Biochemist: The target is single-stranded DNA-binding protein from Campylobacter sp., with this sequence: MNIVILKGRLTRDSEIKEFQGGGKVLNNALALSRVWYDQDRNKHEETDFVDIKANFVDIKANNGVADFIAKWFKKGDGISIEGRLKQESWHDKETGANRSRIVVLVENAFLS

The starting minibinder is: DEDELDRALRRIMRLFRKFLRRNDGIFFDIDDDDDDDDDDDDDASAKVRRVYRMVRRFARAYIAGDVTESDARSFLRRLRAAIQ

Predicted starting complex, target first:
């Protein structure tokens, strides 16, 4: 089972890349945060990390999901997503290094 | 008309966002396999789960291109009834 459900804010406006054959891809990131209050009702805000890399989770969407996110959400908007973790790996031909990252492949998105 | 579908979707999104704010702090299990119909269940968690599942299903259909304006208007009525 590989299921991820996250709520956060988009870190940038989305850009869609189109490929030959009609495929579409969107890459963005989600900022995750938590809010709490002390006894004097002073607001404190923290960003929780979802993985080992920081307060931000890279997200990727294809085709209809990419179109939906790009049309209805902007930088800073709250968004809820459902998806799965995917490791993306590639070989950098210039340096010879193997590179990888972890992304959430978004399968459904809606307001939060 | 695509503009009318967009208007219906904006109303759905606004209503769901208001519902989530009104029910902030309620936890629920989205993958609960036991969905027995508790007719007398006033559990706020069960209601939030039902509404969340409704909206999730609708979003999937919309993203797939399977939602007409009539479908969205029908969904908006069902969503209002489910929220009260």
């Amino acid at each position: 089972m590989n299921i991820v459900i996250l709520k956060g804010r988009l870190t940038r406006d989305s850009e869609i890349k189109e490929f030959q054959g009609g495929g579409k891809v969107l890459n963005n990131a989600l900022a995750l945060s938590r809010v709490w209050y002390d006894q004097d009702r002073n607001k404190h805000e923290e960003t929780d990390f979802v993985d080992i890399k920081a307060n931000f989770v890279d997200i990727k969407a294809n085709n209809g999901v990419a179109d939906f996110i790009a049309k209805w959400f902007k930088k800073g908007d709250g968004i809820s997503i459902e998806g799965r973790l995917k490791q993306e790996s590639w070989h950098d031909k210039e340096t010879g290094a193997n590179r990888s990252r972890i992304v959430v492949l978004v399968e459904n998105a809606f307001l939060s | 008309d695509e503009d009318e579908l967009d208007r219906a979707l904006r109303r759905i999104m606004r209503l769901f966002r208001k519902f989530l704010r009104r029910n902030d702090g309620i936890f629920f299990d989205i993958d609960d396999d036991d969905d027995d119909d508790d007719d007398d269940d006033d559990d706020a968690s069960a209601k939030v789960r039902r509404v969340y599942r409704m909206v999730r299903r609708f979003a999937r259909a919309y993203i797939a291109g399977d939602v007409t304006e009539s479908d969205a208007r029908s969904f908006l009525r069902r969503l209002r009834a489910a929220i009260q």

Structural biologist: All the structures and binding changes here are computed by a model, not measured.

Biochemist: On the binder's first helix, Asp6 salt-bridges to target Lys71 and touches Trp72, while Arg17 touches Leu111. On its second, Arg56 pairs with target Glu82 and hydrogen-bonds to Asn108's backbone. Which way would glutamate in place of Asp6, lysine in place of Arg17 and valine in place of Arg56 move predicted binding?

Structural biologist: Downward, with no reliable pose. Valine cannot make Arg56's polar bonds, though any of the edits could be responsible.

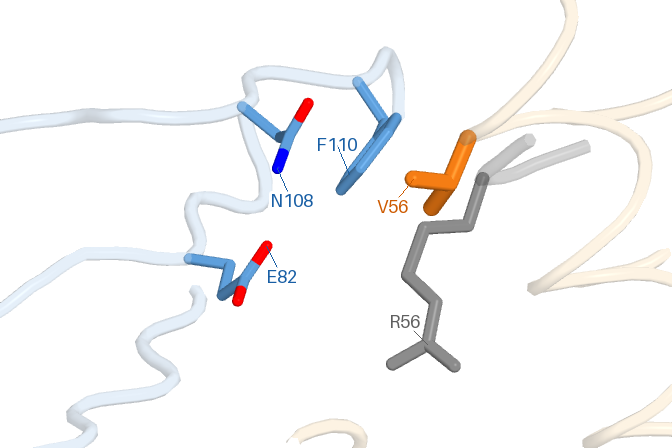
Valine in place of Arg56 near Glu82, Asn108 and Phe110, with the old side chain gray, the new orange and target residues blue. The close-ups each come from a single predicted structure, whose polar contacts are dashed; the description keeps to bonds found in a majority of the models.

Biochemist: Binder Leu20 rests against target Ser112. Tell me plainly whether glutamate in place of Leu20 helps or harms predicted binding.

Structural biologist: It helps. Glutamate keeps that contact and adds a salt bridge to target Lys7, probably exploiting a charge leucine cannot. This becomes the parent sequence.

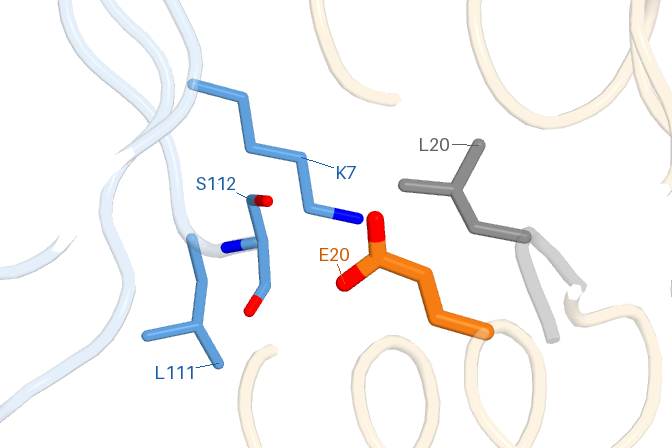
Glutamate in place of Leu20, near target Lys7, Leu111 and Ser112.

Biochemist: Ala59, on the binder's second helix, grazes target Asn108, Ala109 and Phe110. If I introduce glutamate in place of Ala59 and methionine in place of Glu20, does predicted binding go down?

Structural biologist: Yes, it drops, and the pose becomes uncertain. Methionine cannot form the Lys7 salt bridge, but neither edit is isolated.

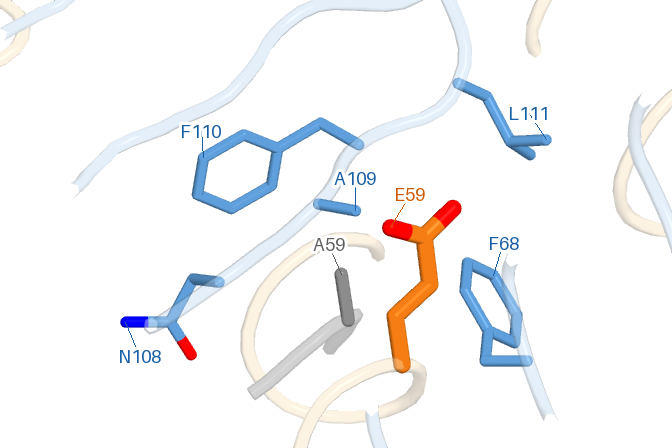
Glutamate in place of Ala59, near target Phe68, Phe110 and Leu111.

Biochemist: Binder Asp33 lies in a loop, without lasting target contact. Does glycine in place of Asp33 weaken the modelled interaction?

Structural biologist: No, it is essentially unaffected. Glycine makes no steady contact either, and the parent sequence stays.

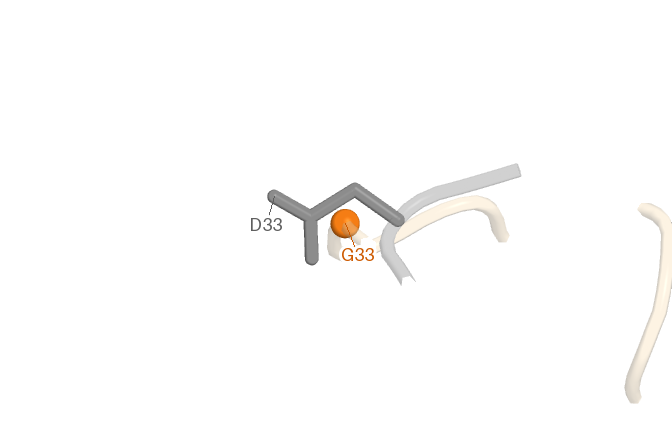
Glycine in place of Asp33, with no target residue nearby.

Biochemist: Binder Arg10 lies against target Trp72, Arg17 against Leu111, and Glu20 pairs with Lys7. With glutamate in place of Arg10, lysine in place of Arg17 and aspartate in place of Glu20, is predicted binding tightened or loosened?

Structural biologist: Greatly loosened, by the look of it, with no dependable pose. Reversing the charge beside Trp72 or shortening the reach toward Lys7 might hurt, but the edits cannot be separated.

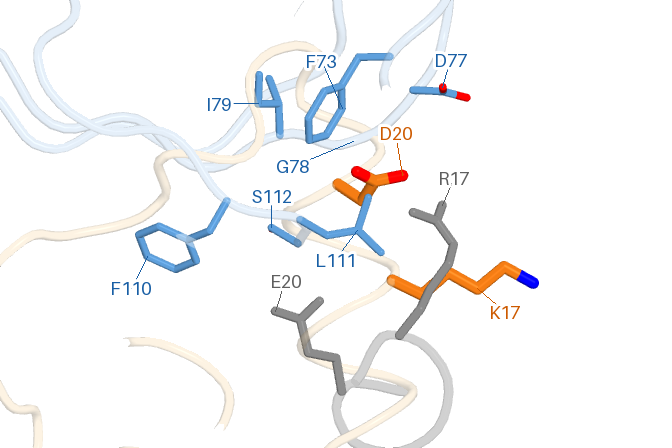
Lysine in place of Arg17 and aspartate in place of Glu20, overlaid on the parent's pose near target Asp77, Leu111 and Ser112.

Biochemist: Tyr52, on the binder's second helix, leans on target Phe110. In what direction would arginine in place of Tyr52 move predicted binding?

Structural biologist: Downward, and the model cannot place the binder confidently. Losing aromatic packing may matter in this particular sequence.

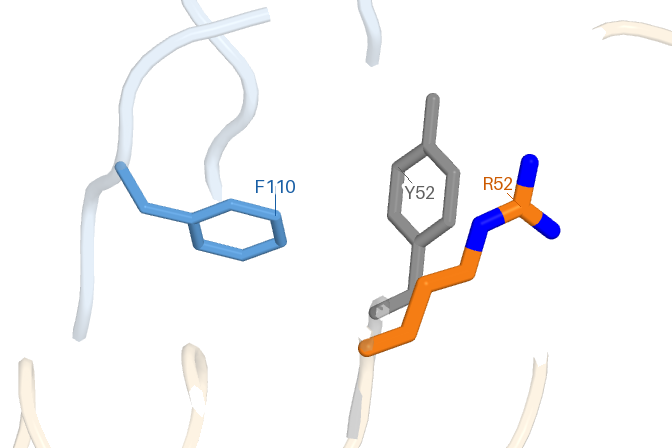
Arginine in place of Tyr52, overlaid on the parent's pose near target Phe110.

Biochemist: Binder Leu9 touches target Trp72, and Phe16 touches Leu111. Do methionine in place of Leu9 and tyrosine in place of Phe16 help or harm predicted binding?

Structural biologist: They help, and both enter the parent sequence. Each keeps its partner, while binder Tyr52 gains a hydrogen bond to Glu82 and Tyr62 packs against Trp72. The helices may sit better, though neither edit alone can take credit.

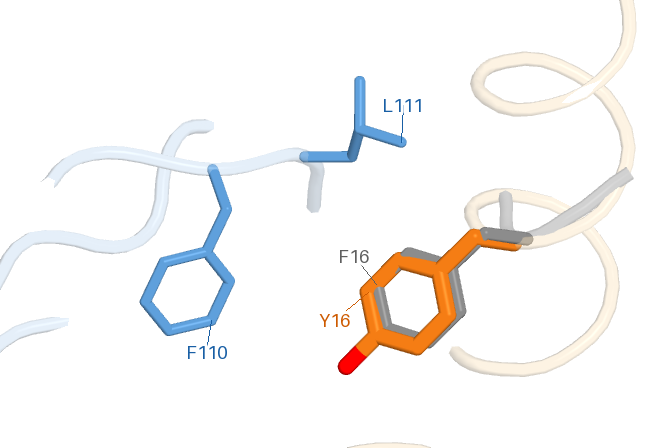
Tyrosine in place of Phe16, near target Phe110 and Leu111.

Biochemist: Binder Ala59 now contacts target Phe110. If I introduce leucine in place of Ala59, does predicted binding go down?

Structural biologist: Yes, it drops. Leucine reaches Phe68 as well, but binder Val55 loses Phe110. Hydrophobic bulk alone seems insufficient here.

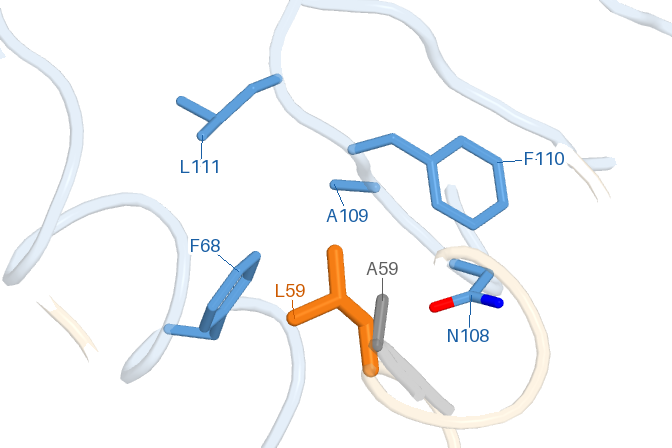
Leucine in place of Ala59, near target Phe68, Phe110 and Leu111.

Biochemist: Binder Tyr52 contacts target Glu82 and Phe110, while Ser70, on the third helix, has no steady partner. Do arginine in place of Tyr52 and arginine in place of Ser70 weaken the modelled interaction?

Structural biologist: No, it is essentially unaffected. Arg52 sits near the like-charged Lys7, Arg70 finds no partner, and binder Val55 and Tyr62 lose packing. Binder Arg17 gains a hydrogen bond to Trp72's backbone, perhaps compensating. Neither edit is kept.

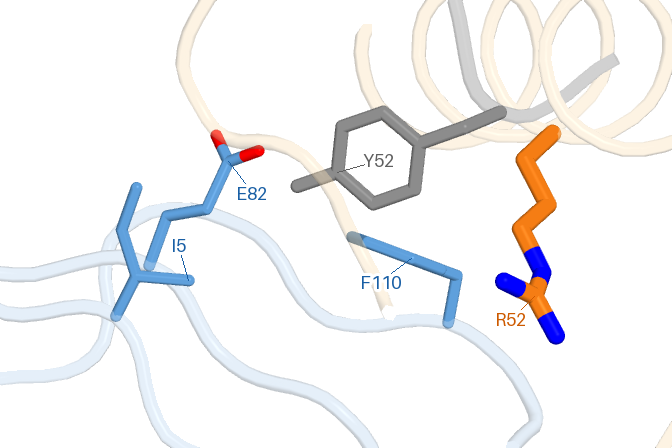
Arginine in place of Tyr52, near target Ile5, Glu82 and Phe110.

Biochemist: Binder Asp6 still contacts target Lys71 and Trp72. With alanine in place of Asp6, is predicted binding tightened or loosened?

Structural biologist: Loosened, it appears. Alanine only brushes Trp72 and forfeits the Lys71 salt bridge, which likely explains the loss.

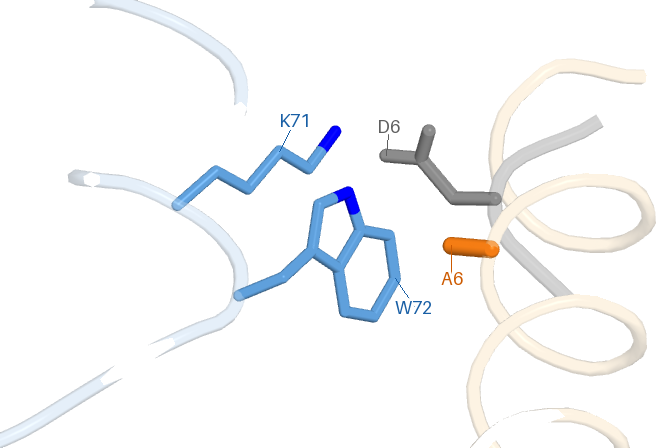
Alanine in place of Asp6, near target Lys71 and Trp72.

Biochemist: Binder Met13 touches target Trp72 and Leu111, Tyr52 touches Glu82 and Phe110, and Ala59 touches Phe110. Which way would isoleucine in place of Met13, arginine in place of Tyr52 and glutamate in place of Ala59 move predicted binding?

Structural biologist: Upward, and all join the parent sequence. Ile13 keeps both partners, while Arg52 has none. Glu59 lies against Phe68, Phe110 and Leu111 and hydrogen-bonds to Leu111's backbone, which leucine's side chain cannot do. Binder Arg17 bonds to Trp72's backbone, although Glu20 loses its salt bridge and Val55 and Arg56 lose some packing. Arg52 and Glu59 each appeared in poorer designs, so context seems to matter.

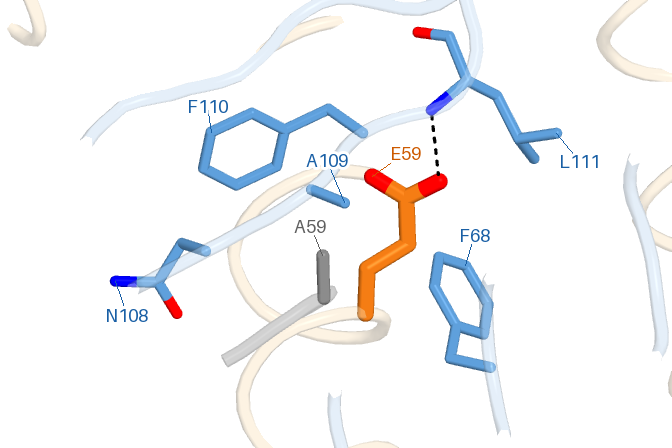
Glutamate in place of Ala59, near target Phe68, Phe110 and Leu111.

Biochemist: Phe28 and Asp29, on the binder's first helix, have no steady target contacts. Do aspartate in place of Phe28 and glutamine in place of Asp29 help or harm predicted binding?

Structural biologist: They help, and both are carried forward. Asp28 only skims target Lys43, and Gln29 has no partner. The benefit may be indirect: binder Phe27 now meets target Ser112, and Arg52 and Arg56 hydrogen-bond to that serine's backbone.

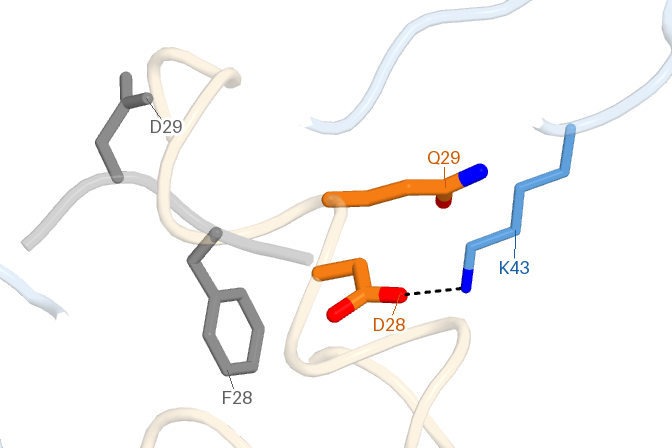
Aspartate in place of Phe28 and glutamine in place of Asp29 near target Lys43, with the old binder overlaid on the new pose.

Biochemist: Binder Glu2 has no lasting target contact. If I introduce glutamine in place of Glu2, does predicted binding go down?

Structural biologist: No, it holds steady. Glutamine grazes target Lys71, apparently too lightly to matter, and is not kept.

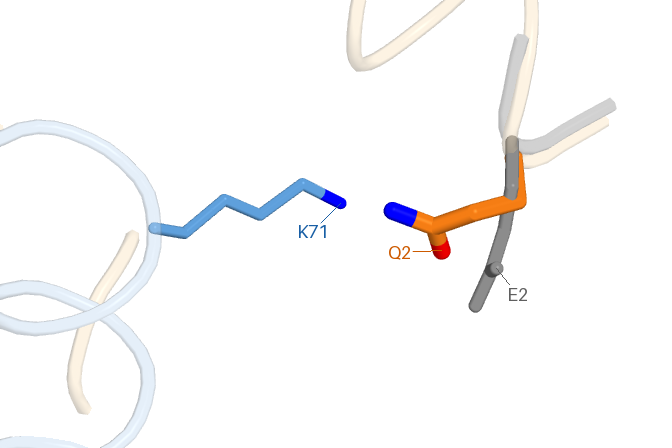
Glutamine in place of Glu2, near target Lys71.

Biochemist: Binder Lys18 and Glu69, on the first and third helices, lack steady target partners. Do arginine in place of Lys18 and alanine in place of Glu69 weaken the modelled interaction?

Structural biologist: No, it is much the same. Both remain outside the interface, and the parent sequence stands.

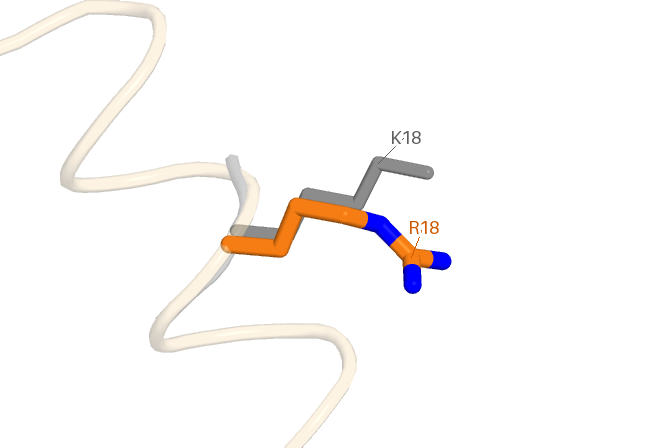
Arginine in place of Lys18, with no target residue nearby.

Biochemist: Binder Glu20 now just brushes target Lys7, Leu111 and Ser112, while Arg56 lies on Phe110 and bonds to Ser112's backbone. With tryptophan in place of Glu20 and tryptophan in place of Arg56, is predicted binding tightened or loosened?

Structural biologist: Sharply loosened. Trp20 touches Ser112 and Trp56 touches Phe110, but the Ser112 hydrogen bonds from binder positions 52 and 56 vanish. Phe27 also loses Ser112, and Glu59 loses Phe110. Together, the bulky rings probably disrupt this polar network.

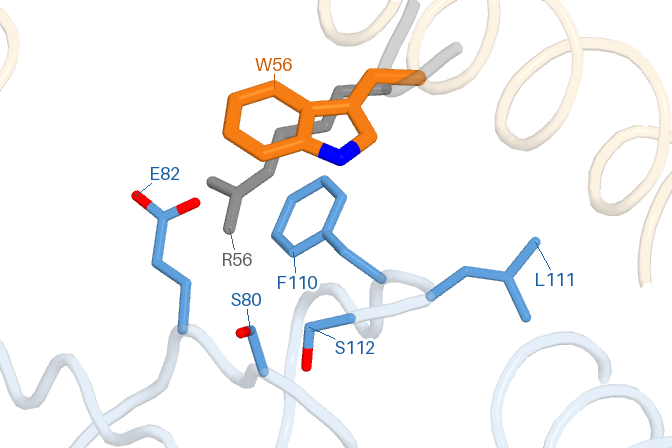
Tryptophan in place of Arg56, near target Glu82, Phe110 and Ser112.

Biochemist: Phe58, on the binder's second helix, makes no steady target contact. In what direction, if any, would histidine in place of Phe58 move predicted binding?

Structural biologist: It stays put, presumably because histidine also misses the target. The parent sequence is unchanged.

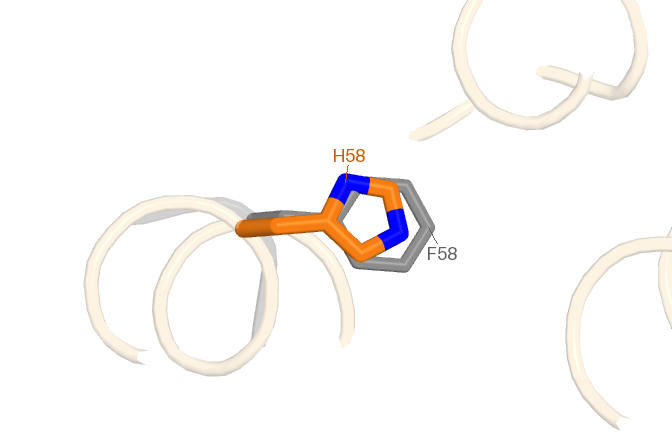
Histidine in place of Phe58, with no target residue nearby.

Biochemist: Which design is best overall?

Structural biologist: The one carrying Met9, Ile13, Tyr16, Glu20, Asp28, Gln29, Arg52 and Glu59. It has a confident modelled interface and far better predicted binding than the start: DEDELDRAMRRIIRLYRKFERRNDGIFDQIDDDDDDDDDDDDDASAKVRRVRRMVRRFERAYIAGDVTESDARSFLRRLRAAIQ

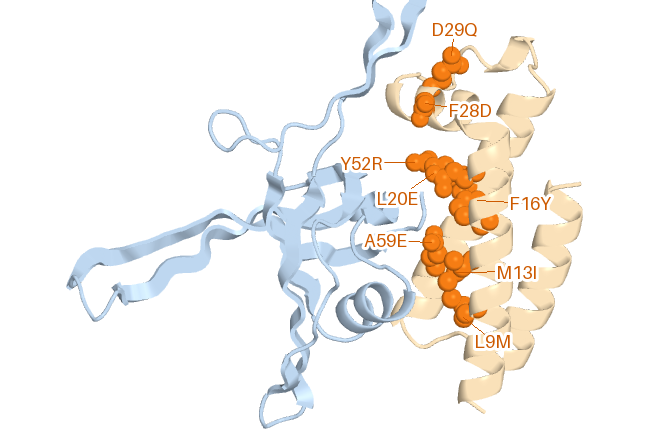
The final complex, with the target pale blue, the binder pale orange and side chains that differ from the start as orange spheres.

Biochemist: What does this target want from a binder?

Structural biologist: The predictions favor hydrophobic packing edged with polar bonds. Binder Met9, Arg10 and Ile13 cover target Trp72, Tyr62 hydrogen-bonds to it, and Tyr62 and Ile63 cover Phe68. Acidic Asp6 pairs with target Lys71, while basic Arg17 and Arg60 pair with Asp77 and Glu82.

Along target Phe110 to Ser112, they favor side chains that both pack and hydrogen-bond, such as binder Tyr16, Arg56 and Glu59, supported by Arg52. Positions 52 and 59 seem to depend on their surroundings. Glutamate is favored at 20, although its salt bridge does not persist.

They argue against removing the acid at 6, placing leucine at 59, or crowding 20 and 56 with tryptophans. Edits outside the interface mostly change little, with the pair at 28 and 29 the exception.